The target is a UPF0033 domain-containing protein.

Target sequence: MSKPLHADAEWDAGDLGCGELVLDLRKRLRAMPGGVLKVVARDIGASEDLPAWCRLTGNELLAHDPDTTSFWIRSRS

Starting minibinder sequence: GEEEEEEDLREAIRKILEAIRLVRRKLERYLASGASAAAIARALLFFYILLIDIIEFARRRRRRRRRRRRRRRRAQ

Folding the sequences together gives this model.
């Protein structure tokens, strides 16, 4: 059983991927400066795209659960 | 001054090159798998979003450094 991780908001991105995924992610993170967003992203590319996007843009990837395709991201703002 | 601004430019270029390699790898996989034009367009949008944020991040660092220098000069 996994421990619950803290999140200030949760977003089910469904099958969104690539540019559409990060465009919406960017909007949501900018609305919650310093906050932690839990993202559920089922697109197969998200496991590469979201860590890379966080690394390159300064947002912090706190955790990734591949079993639930969930990502916890802290907004750099 | 000039050395710090040059380092910011080099870091932004390095990040842009990394973004280019990431999107190139993504496009190569898409072409090998017969991906649609819509999938290719989504990968290009991903690249565009990365560029915007890389440039925005570099601008924030420049503003913070300029504010620190002004404060130090005023404290003298």
């Amino acid at each position: 059983m996994s421990k619950p991780l803290h999140a200030d908001a949760e977003w089910d991105a469904g099958d969104l991927g690539c540019g559409e995924l990060v465009l919406d992610l960017r909007k949501r993170l900018r609305a919650m400066p310093g906050g932690v967003l839990k993202v559920v992203a089922r697109d197969i590319g998200a496991s590469e795209d979201l860590p890379a996007w966080c690394r390159l843009t300064g947002n912090e990837l706190l955790a990734h659960d591949p079993d639930t395709t969930s990502f916890w991201i802290r907004s750099r703002s | 001054g000039e050395e710090e601004e040059e380092e910011d430019l080099r870091e932004a270029i390095r990040k842009i090159l990394e973004a280019i390699r990431l999107v190139r790898r993504k496009l190569e996989r898409y072409l090998a798998s017969g991906a649609s034009a819509a999938a290719i367009a989504r990968a290009l949008l991903f690249f565009y979003i990365l560029l915007i944020d890389i440039i925005e991040f570099a601008r924030r660092r420049r503003r913070r450094r300029r504010r620190r220098r002004r404060r130090r000069r005023r404290a003298q």

All structures and binding effects described here come from computation, not measurement.

Should I expect swapping the binder's Asp53 to Glu to leave binding to the target intact, or change it?

Prediction: Change it, for the better. Asp53, on the binder's second helix, rests against the target's Arg26 and Thr57 and forms a salt bridge with that arginine. Glu keeps these contacts, reaches the target's Trp53, and adds a salt bridge and a backbone hydrogen bond with its Arg76. The extra methylene probably carries the negative charge farther into this arginine-rich patch. This mutant becomes the current lead.

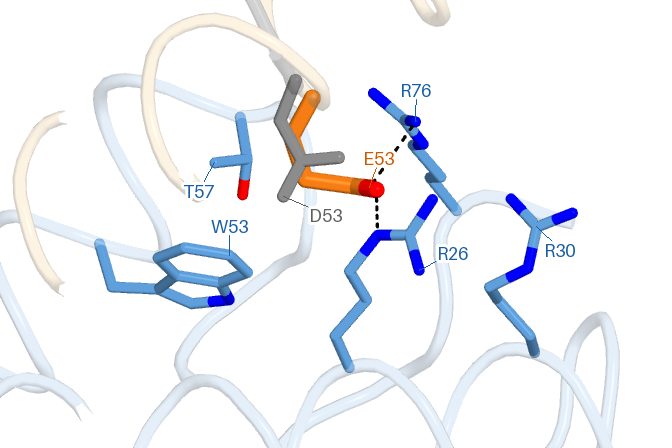
Asp53 to Glu, with the old side chain in gray, the new one in orange, and the target's Arg26, Arg30, Trp53, Thr57 and Arg76 in blue. Here and below, any dashes link polar atoms that lie close in one sampled model; the description keeps to bonds found in a majority of the models.

Does the Arg29 to Asn mutant represent an improvement in binding to the target?

Prediction: No; binding is about the same. Arg29, on the binder's first helix, forms a salt bridge with the target's Glu48, whereas the short, neutral Asn finds no lasting partner. Elsewhere, binder Leu22 settles against that glutamate and binder Lys26 loses touch with the target's Cys18. The salt bridge appears dispensable, and the lead is unchanged.

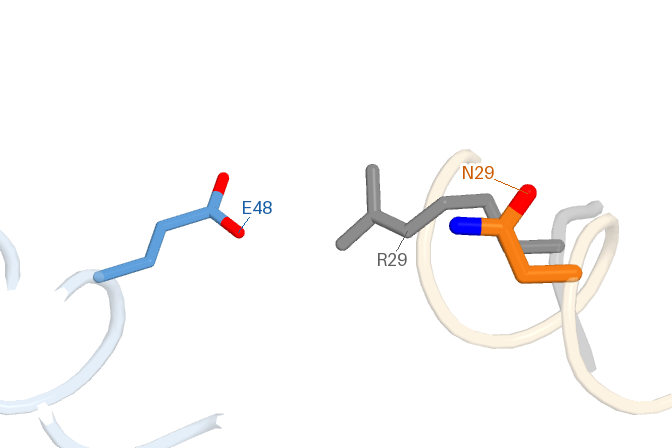
Arg29 to Asn, shown with the target's Glu48.

Would Arg29 to Lys be a step backward for this binder?

Prediction: No, more like standing still. Lys preserves the positive charge and the salt bridge to the target's Glu48. Since losing that bridge makes little difference, it is reasonable that rebuilding it with another side chain does too. The lead keeps Arg29.

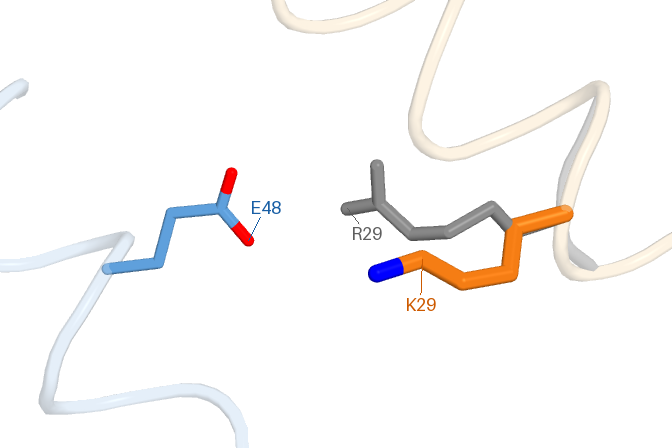
Arg29 to Lys, shown with the target's Glu48.

What happens to binding of the target when the binder carries Arg64 to His?

Prediction: Binding probably stays level. Position 64 lies well along the binder's second helix, where neither Arg nor His holds a steady contact with the target in this design. There seems to be little to gain or lose, and the swap is not kept.

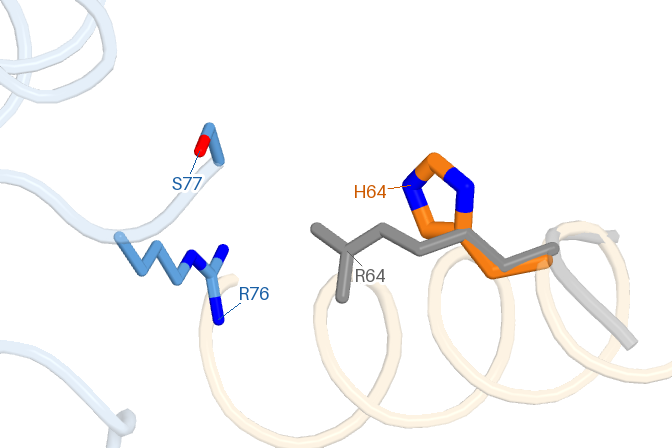
Arg64 to His, with the target's Arg76 and Ser77 in view.

In what direction, if any, would Arg64 to Leu move binding to the target?

Prediction: No direction; it stays roughly put. The hydrophobic Leu engages the target no more than Arg does. The binder's Arg60, a helical turn away, comes to rest on the target's Ser77, without evident benefit. Arg64 stays in the lead.

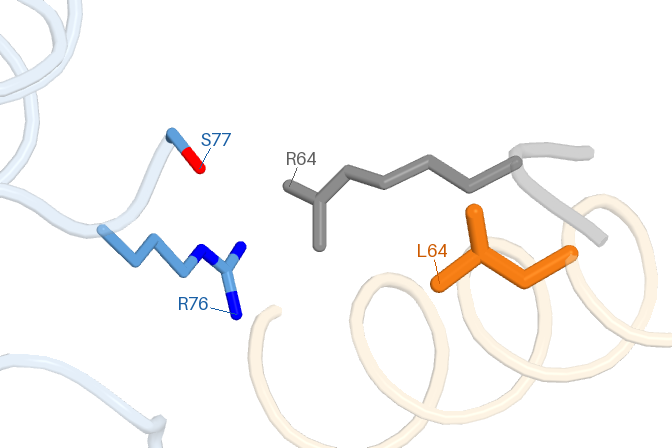
Arg64 to Leu, with the target's Arg76 and Ser77 in view.

Is the Ile54 to Phe mutant a poorer binder of the target than the current lead?

Prediction: Yes, a poorer binder. Ile54, on the binder's second helix, makes a hydrophobic contact with the target's Leu56. With Phe the complex cannot be modelled reliably, so there are no new contacts to inspect. The rigid ring may be too bulky for the space that Ile fills. Ile54 is retained.

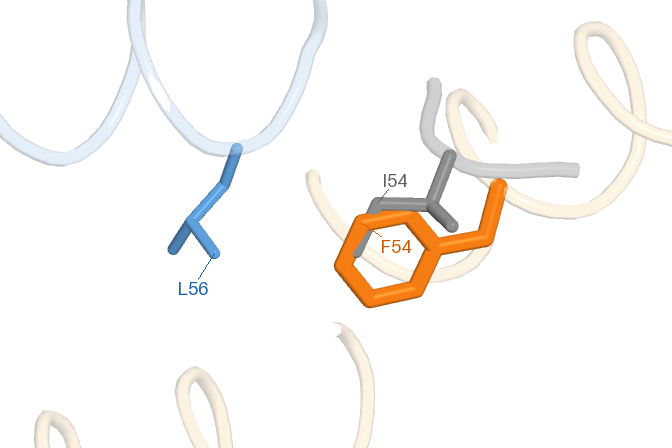
Ile54 to Phe, shown with the target's Leu56.

Should I expect the binder's Ile49 to Thr swap to leave binding intact, or change it?

Prediction: Change it, for the worse. In the current lead, Ile49 extends from the second helix to the target's Val22 and Trp53. Thr still meets the valine but trades the tryptophan for the target's Arg26, and binder Tyr30 loses its contact with target Cys18. A smaller, more polar side chain probably covers this hydrophobic surface less well. The lead keeps Ile49.

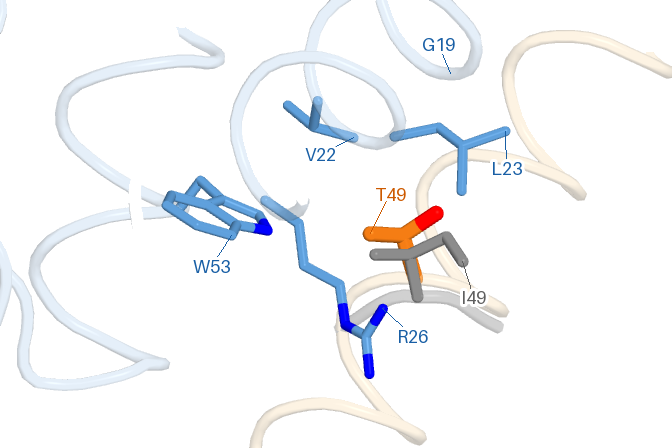
Ile49 to Thr, among the target's Gly19, Val22, Leu23, Arg26 and Trp53.

Does swapping the binder's Lys26 to Arg represent an improvement in binding?

Prediction: No, a large regression. Lys26, on the first helix, lies against the target's Cys18 and forms a salt bridge with its Asp49. The Arg mutant has no trustworthy bound arrangement, even though the charge is preserved. This suggests that shape matters here: the broad guanidinium group may not fit where the compact amine of Lys does. The swap is dropped.

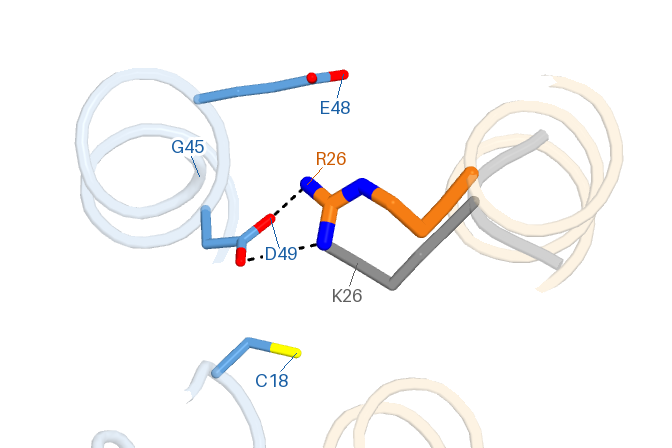
Lys26 to Arg, with the target's Cys18, Gly45, Glu48 and Asp49.

Would Ile49 to Phe be a step backward for this binder?

Prediction: Yes, binding worsens sharply. Ile49 sits against the target's Val22 and Trp53, while the Phe mutant cannot be placed on the target with confidence. Phe is amply hydrophobic, so its size or shape is the likelier problem. Together with the Thr result, this points to a site that needs a nonpolar side chain of moderate bulk. Ile49 stays.

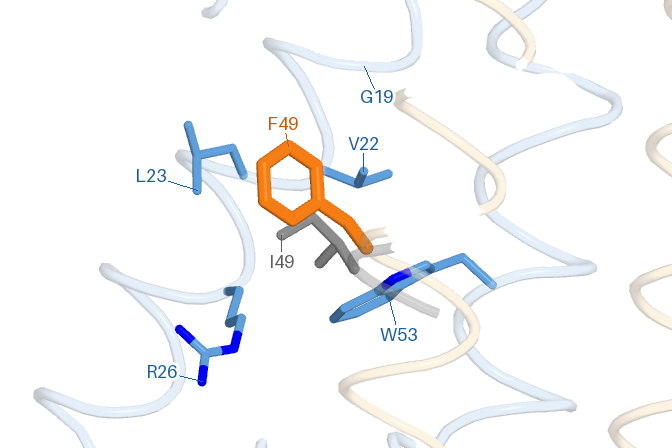
Ile49 to Phe, among the target's Gly19, Val22, Leu23, Arg26 and Trp53.

What happens to binding of the target when the binder carries Glu53 to Arg?

Prediction: Binding probably deteriorates, and by a lot. Glu53 pairs with the target's Arg26 and Arg76 and lies against its Trp53 and Thr57. No dependable model of the Arg complex emerges, but a positive charge among those arginines would be expected to turn attraction into repulsion. The lead keeps Glu53.

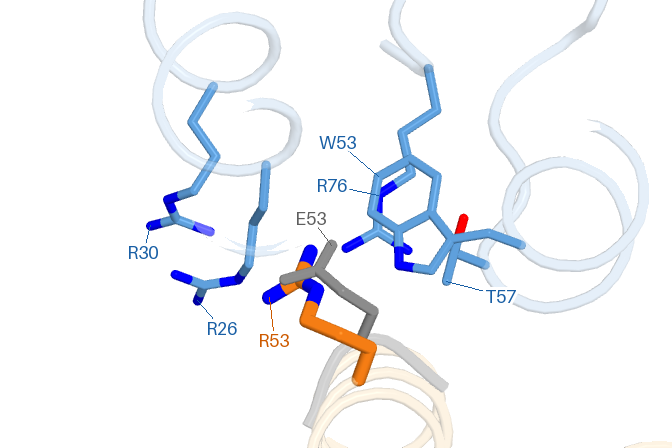
Glu53 to Arg, with the target's Arg26, Arg30, Trp53, Thr57 and Arg76.

In what direction, if any, would the binder's Glu56 to Gly swap move binding?

Prediction: It stays about where it is. Glu56, on the second helix, only grazes the target's Arg26, Arg30 and Arg76, and Gly makes no persistent contact. Binder Glu53 loses its backbone hydrogen bond with target Arg76, while binder Leu22 gains contact with target Glu48. Although it faces the same arginines as Glu53, Glu56 seems peripheral. The swap is not carried forward.

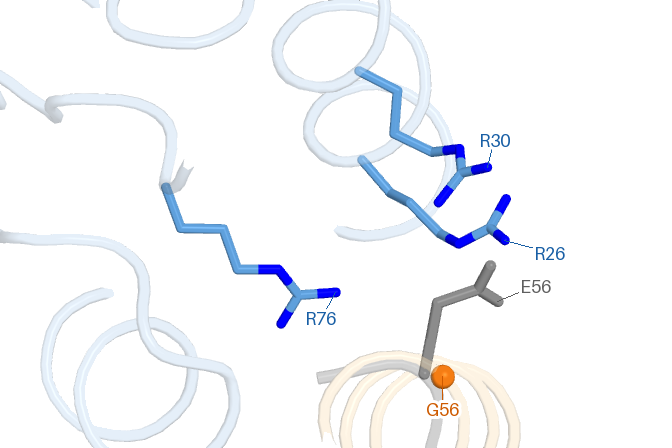
Glu56 to Gly, with the target's Arg26, Arg30 and Arg76.

Is the Lys26 to Tyr mutant a poorer binder of the target than the current lead?

Prediction: Yes, a far poorer binder. Lys26 touches the target's Cys18 and pairs with its Asp49, and the Tyr mutant yields no convincing binding geometry. A neutral ring cannot supply that salt bridge, and it may also crowd a site that appears unable to accommodate Arg. Lys26 remains.

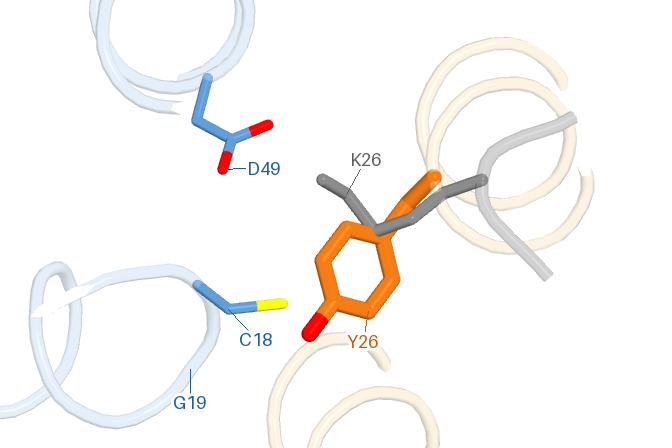
Lys26 to Tyr, laid onto the current lead's pose, with the target's Cys18, Gly19 and Asp49.

Should I expect the binder's Ile52 to Leu swap to leave binding intact, or change it?

Prediction: Leave it essentially intact. Ile52, on the second helix, just brushes the target's Arg26, and Leu has no stable contact. Exchanging similar hydrophobic residues at the edge of the interface apparently matters little. The lead is unchanged.

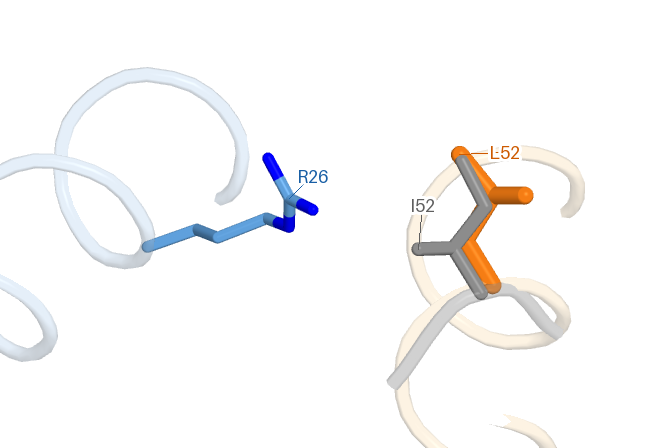
Ile52 to Leu, shown with the target's Arg26.

Does the Arg42 to Asp mutant represent an improvement in binding to the target?

Prediction: Yes, a large improvement. Arg42, early in the binder's second helix, leans on the target's Cys18 and Glu20, with a hydrogen bond between its backbone and that of target Gly19. Asp nestles against the target's Gly17 and Gly19 and hydrogen bonds to the backbone of Cys18, Gly19 and Glu20.

These residues begin a target helix, where backbone NH groups lack partners within the helix and carry partial positive charge. A short carboxylate is well suited to capping such a site, which probably explains the gain. Removing a positive charge from that helix end may help too. Binder Tyr30 slips away from target Cys18, but the mutant still becomes the current lead, carrying both Asp42 and Glu53.

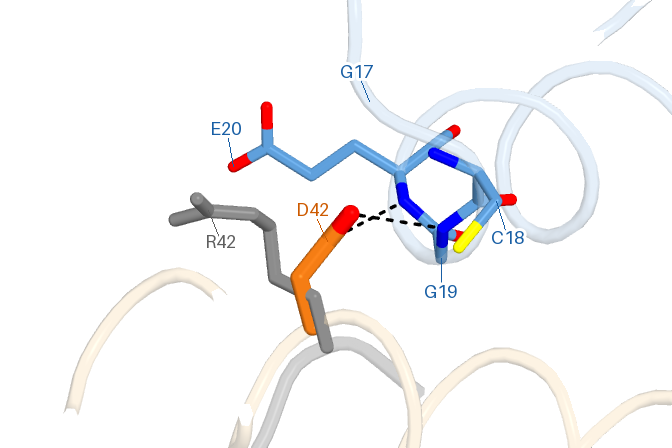
Arg42 to Asp, with the target's Gly17, Cys18, Gly19 and Glu20.

Would Glu18 to Asp be a step backward for this binder?

Prediction: No, it roughly holds its ground. Glu18, on the binder's first helix, forms a salt bridge with the target's Arg55 and rests on its Leu56. The shorter Asp loses the bridge and only skims the leucine, while binder Phe46 gains contact with target Trp53. Either the bridge contributes little or the new packing offsets its loss. The lead keeps Glu18.

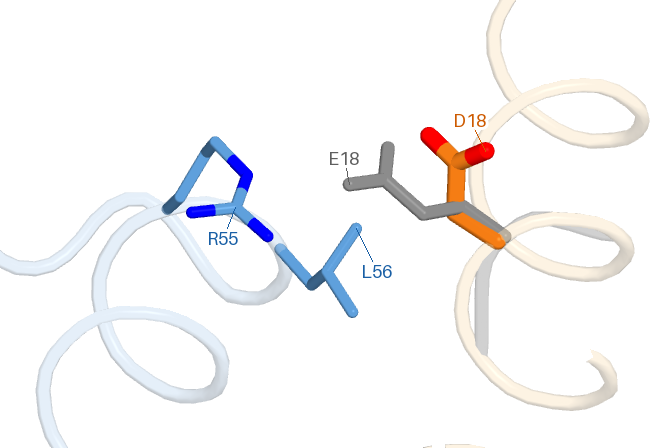
Glu18 to Asp, with the target's Arg55 and Leu56.

What happens to binding of the target when the binder carries Lys26 to His?

Prediction: Binding probably deteriorates severely. His still touches the target's Cys18, but the salt bridge from Lys26 to target Asp49 gives way to a hydrogen bond. His is shorter and mostly uncharged at neutral pH, so it is likely a weak substitute despite keeping the same partners. Taken with Arg and Tyr, it suggests that this site needs both the charge and the slender shape of Lys, which stays in the lead.

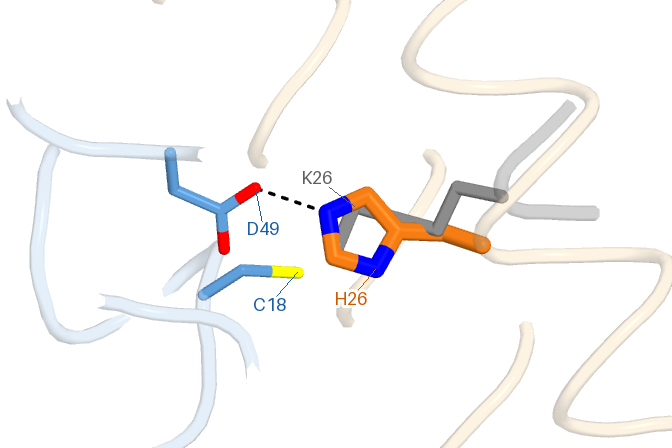
Lys26 to His, with the target's Cys18 and Asp49.

In what direction, if any, would the binder swaps Arg29 to Lys and Tyr30 to Lys together move binding?

Prediction: Neither up nor down to any clear degree. In the lead's first helix, Arg29 pairs with the target's Glu48 and Tyr30 has only a glancing contact with its Cys18. Neither new Lys holds on to the target, and binder Asp42 ends up near the like charge of target Glu20. The result fits the earlier tolerance at position 29 and suggests that Tyr30 is also minor, though it is not swapped alone. Neither swap is kept.

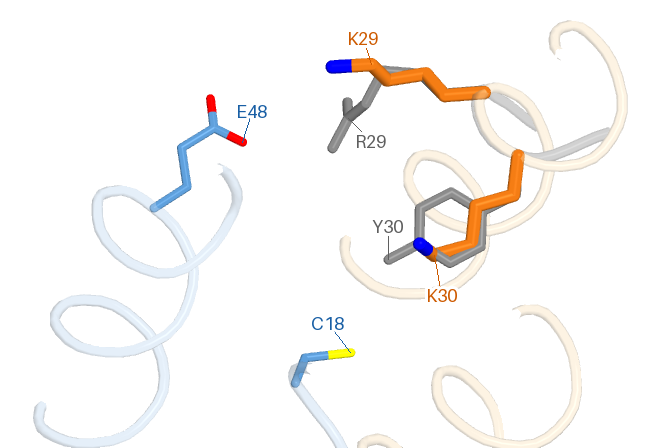
Arg29 to Lys and Tyr30 to Lys, with the target's Cys18 and Glu48.

Is the mutant with both Leu22 to Phe and Ile52 to Pro a poorer binder than the current lead?

Prediction: No, a roughly equivalent binder. Leu22, on the first helix, contacts the target's Glu48, and Phe extends that contact to its Asp49 and Ala52. Pro52 gives up the faint touch of Ile on target Arg26. Meanwhile, binder Asp42 gains contact with target Cys18, and binder Glu56 loses salt bridges to target Arg26 and Arg30. Proline tends to distort helices, so a cost there could cancel a benefit from Phe, but both swaps could also be neutral. The lead is unchanged.

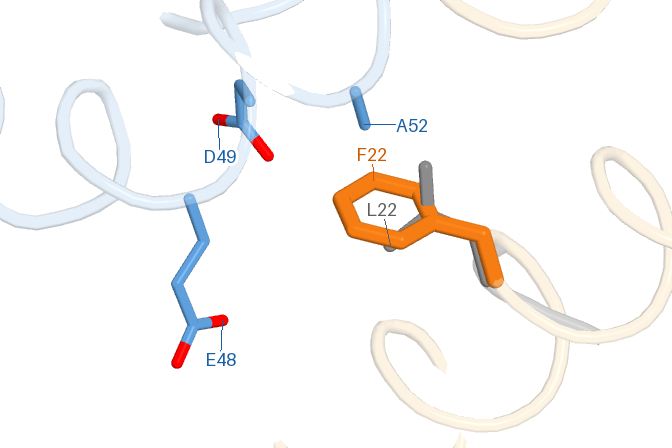
Leu22 to Phe, with the target's Glu48, Asp49 and Ala52.

Should I expect the binder swaps Leu22 to Tyr and Arg60 to His together to leave binding intact, or change it?

Prediction: Change it, for the better. Where Leu22 simply rests on the target's Glu48, Tyr hydrogen bonds to the backbone of target Glu48 and Asp49 and to the Asp49 side chain, and lies against target Ala52. Its hydroxyl offers this polar surface something Leu and Phe lack.

On the binder's second helix, Arg60 sits close to the target's Arg76, a pairing of like charges. His probably eases that repulsion, and it touches the target's Ser77 and hydrogen bonds to its backbone. Binder Arg64 now bonds to the same backbone, binder Asp42 gains contact with target Cys18, and binder Glu56 loses its salt bridge to target Arg26. Neither swap is tested alone, so the credit cannot be divided. Both are kept.

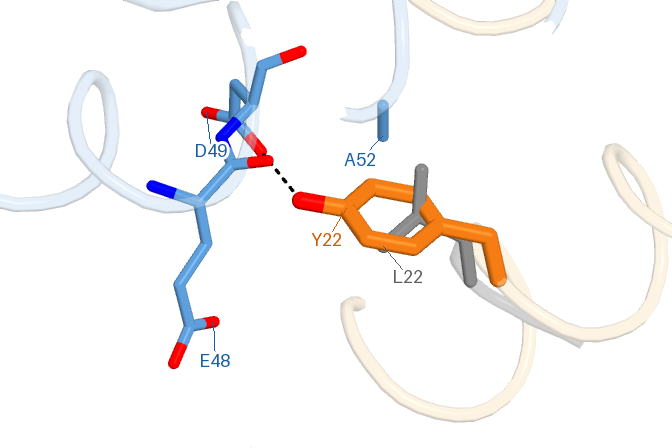
Leu22 to Tyr, with the target's Glu48, Asp49 and Ala52.

The best design overall combines Leu22 to Tyr, Arg42 to Asp, Asp53 to Glu and Arg60 to His. It is predicted to bind far better than the starting design, and its interface is modelled with confidence.

Final sequence: GEEEEEEDLREAIRKILEAIRYVRRKLERYLASGASAAAIADALLFFYILLIEIIEFARHRRRRRRRRRRRRRRAQ

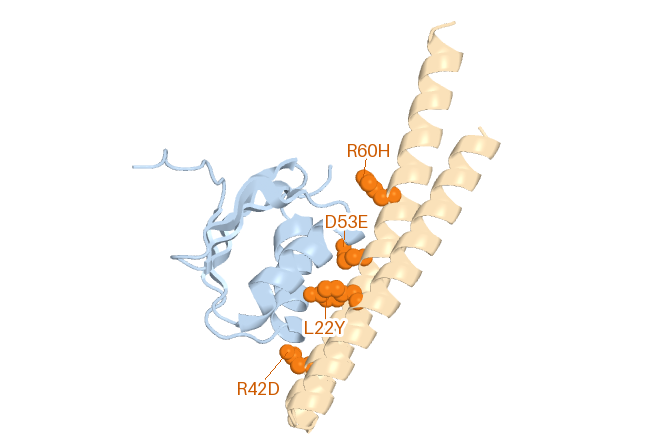
The whole final complex, with the target in pale blue, the binder in pale orange, and the side chains that differ from the start as orange spheres.

Against this target, the predictions favor a binder with precisely placed charges. Position 42 does best with Asp, which appears to cap the target helix beginning at Cys18. Position 53 favors an acid with the reach of Glu, facing the target's Arg26, Arg30 and Arg76. Position 26 calls for Lys opposite the target's Asp49.

Between these sites, the predictions favor medium-sized aliphatic side chains: Ile49 against the target's Val22, and Ile54 against its Leu56. The binder's Leu45, Phe46, Leu50 and Phe57 also line the modelled interface, though no mutant tests them. At the edges, Tyr22 and His60 are favored as a pair, both hydrogen bonding to the target's backbone.

The swaps to avoid, by these predictions, are Phe at binder position 49 or 54, the small, polar Thr at 49, a positive charge at 53, and Arg, Tyr or His at 26. Binder positions 18, 29, 30, 52, 56 and 64 tolerate the swaps tried, some of them only tested in pairs. A salt bridge in a model is therefore not always important: those from Glu18 and Arg29 can go with little predicted cost, while every replacement tried for Lys26 is predicted to weaken binding greatly.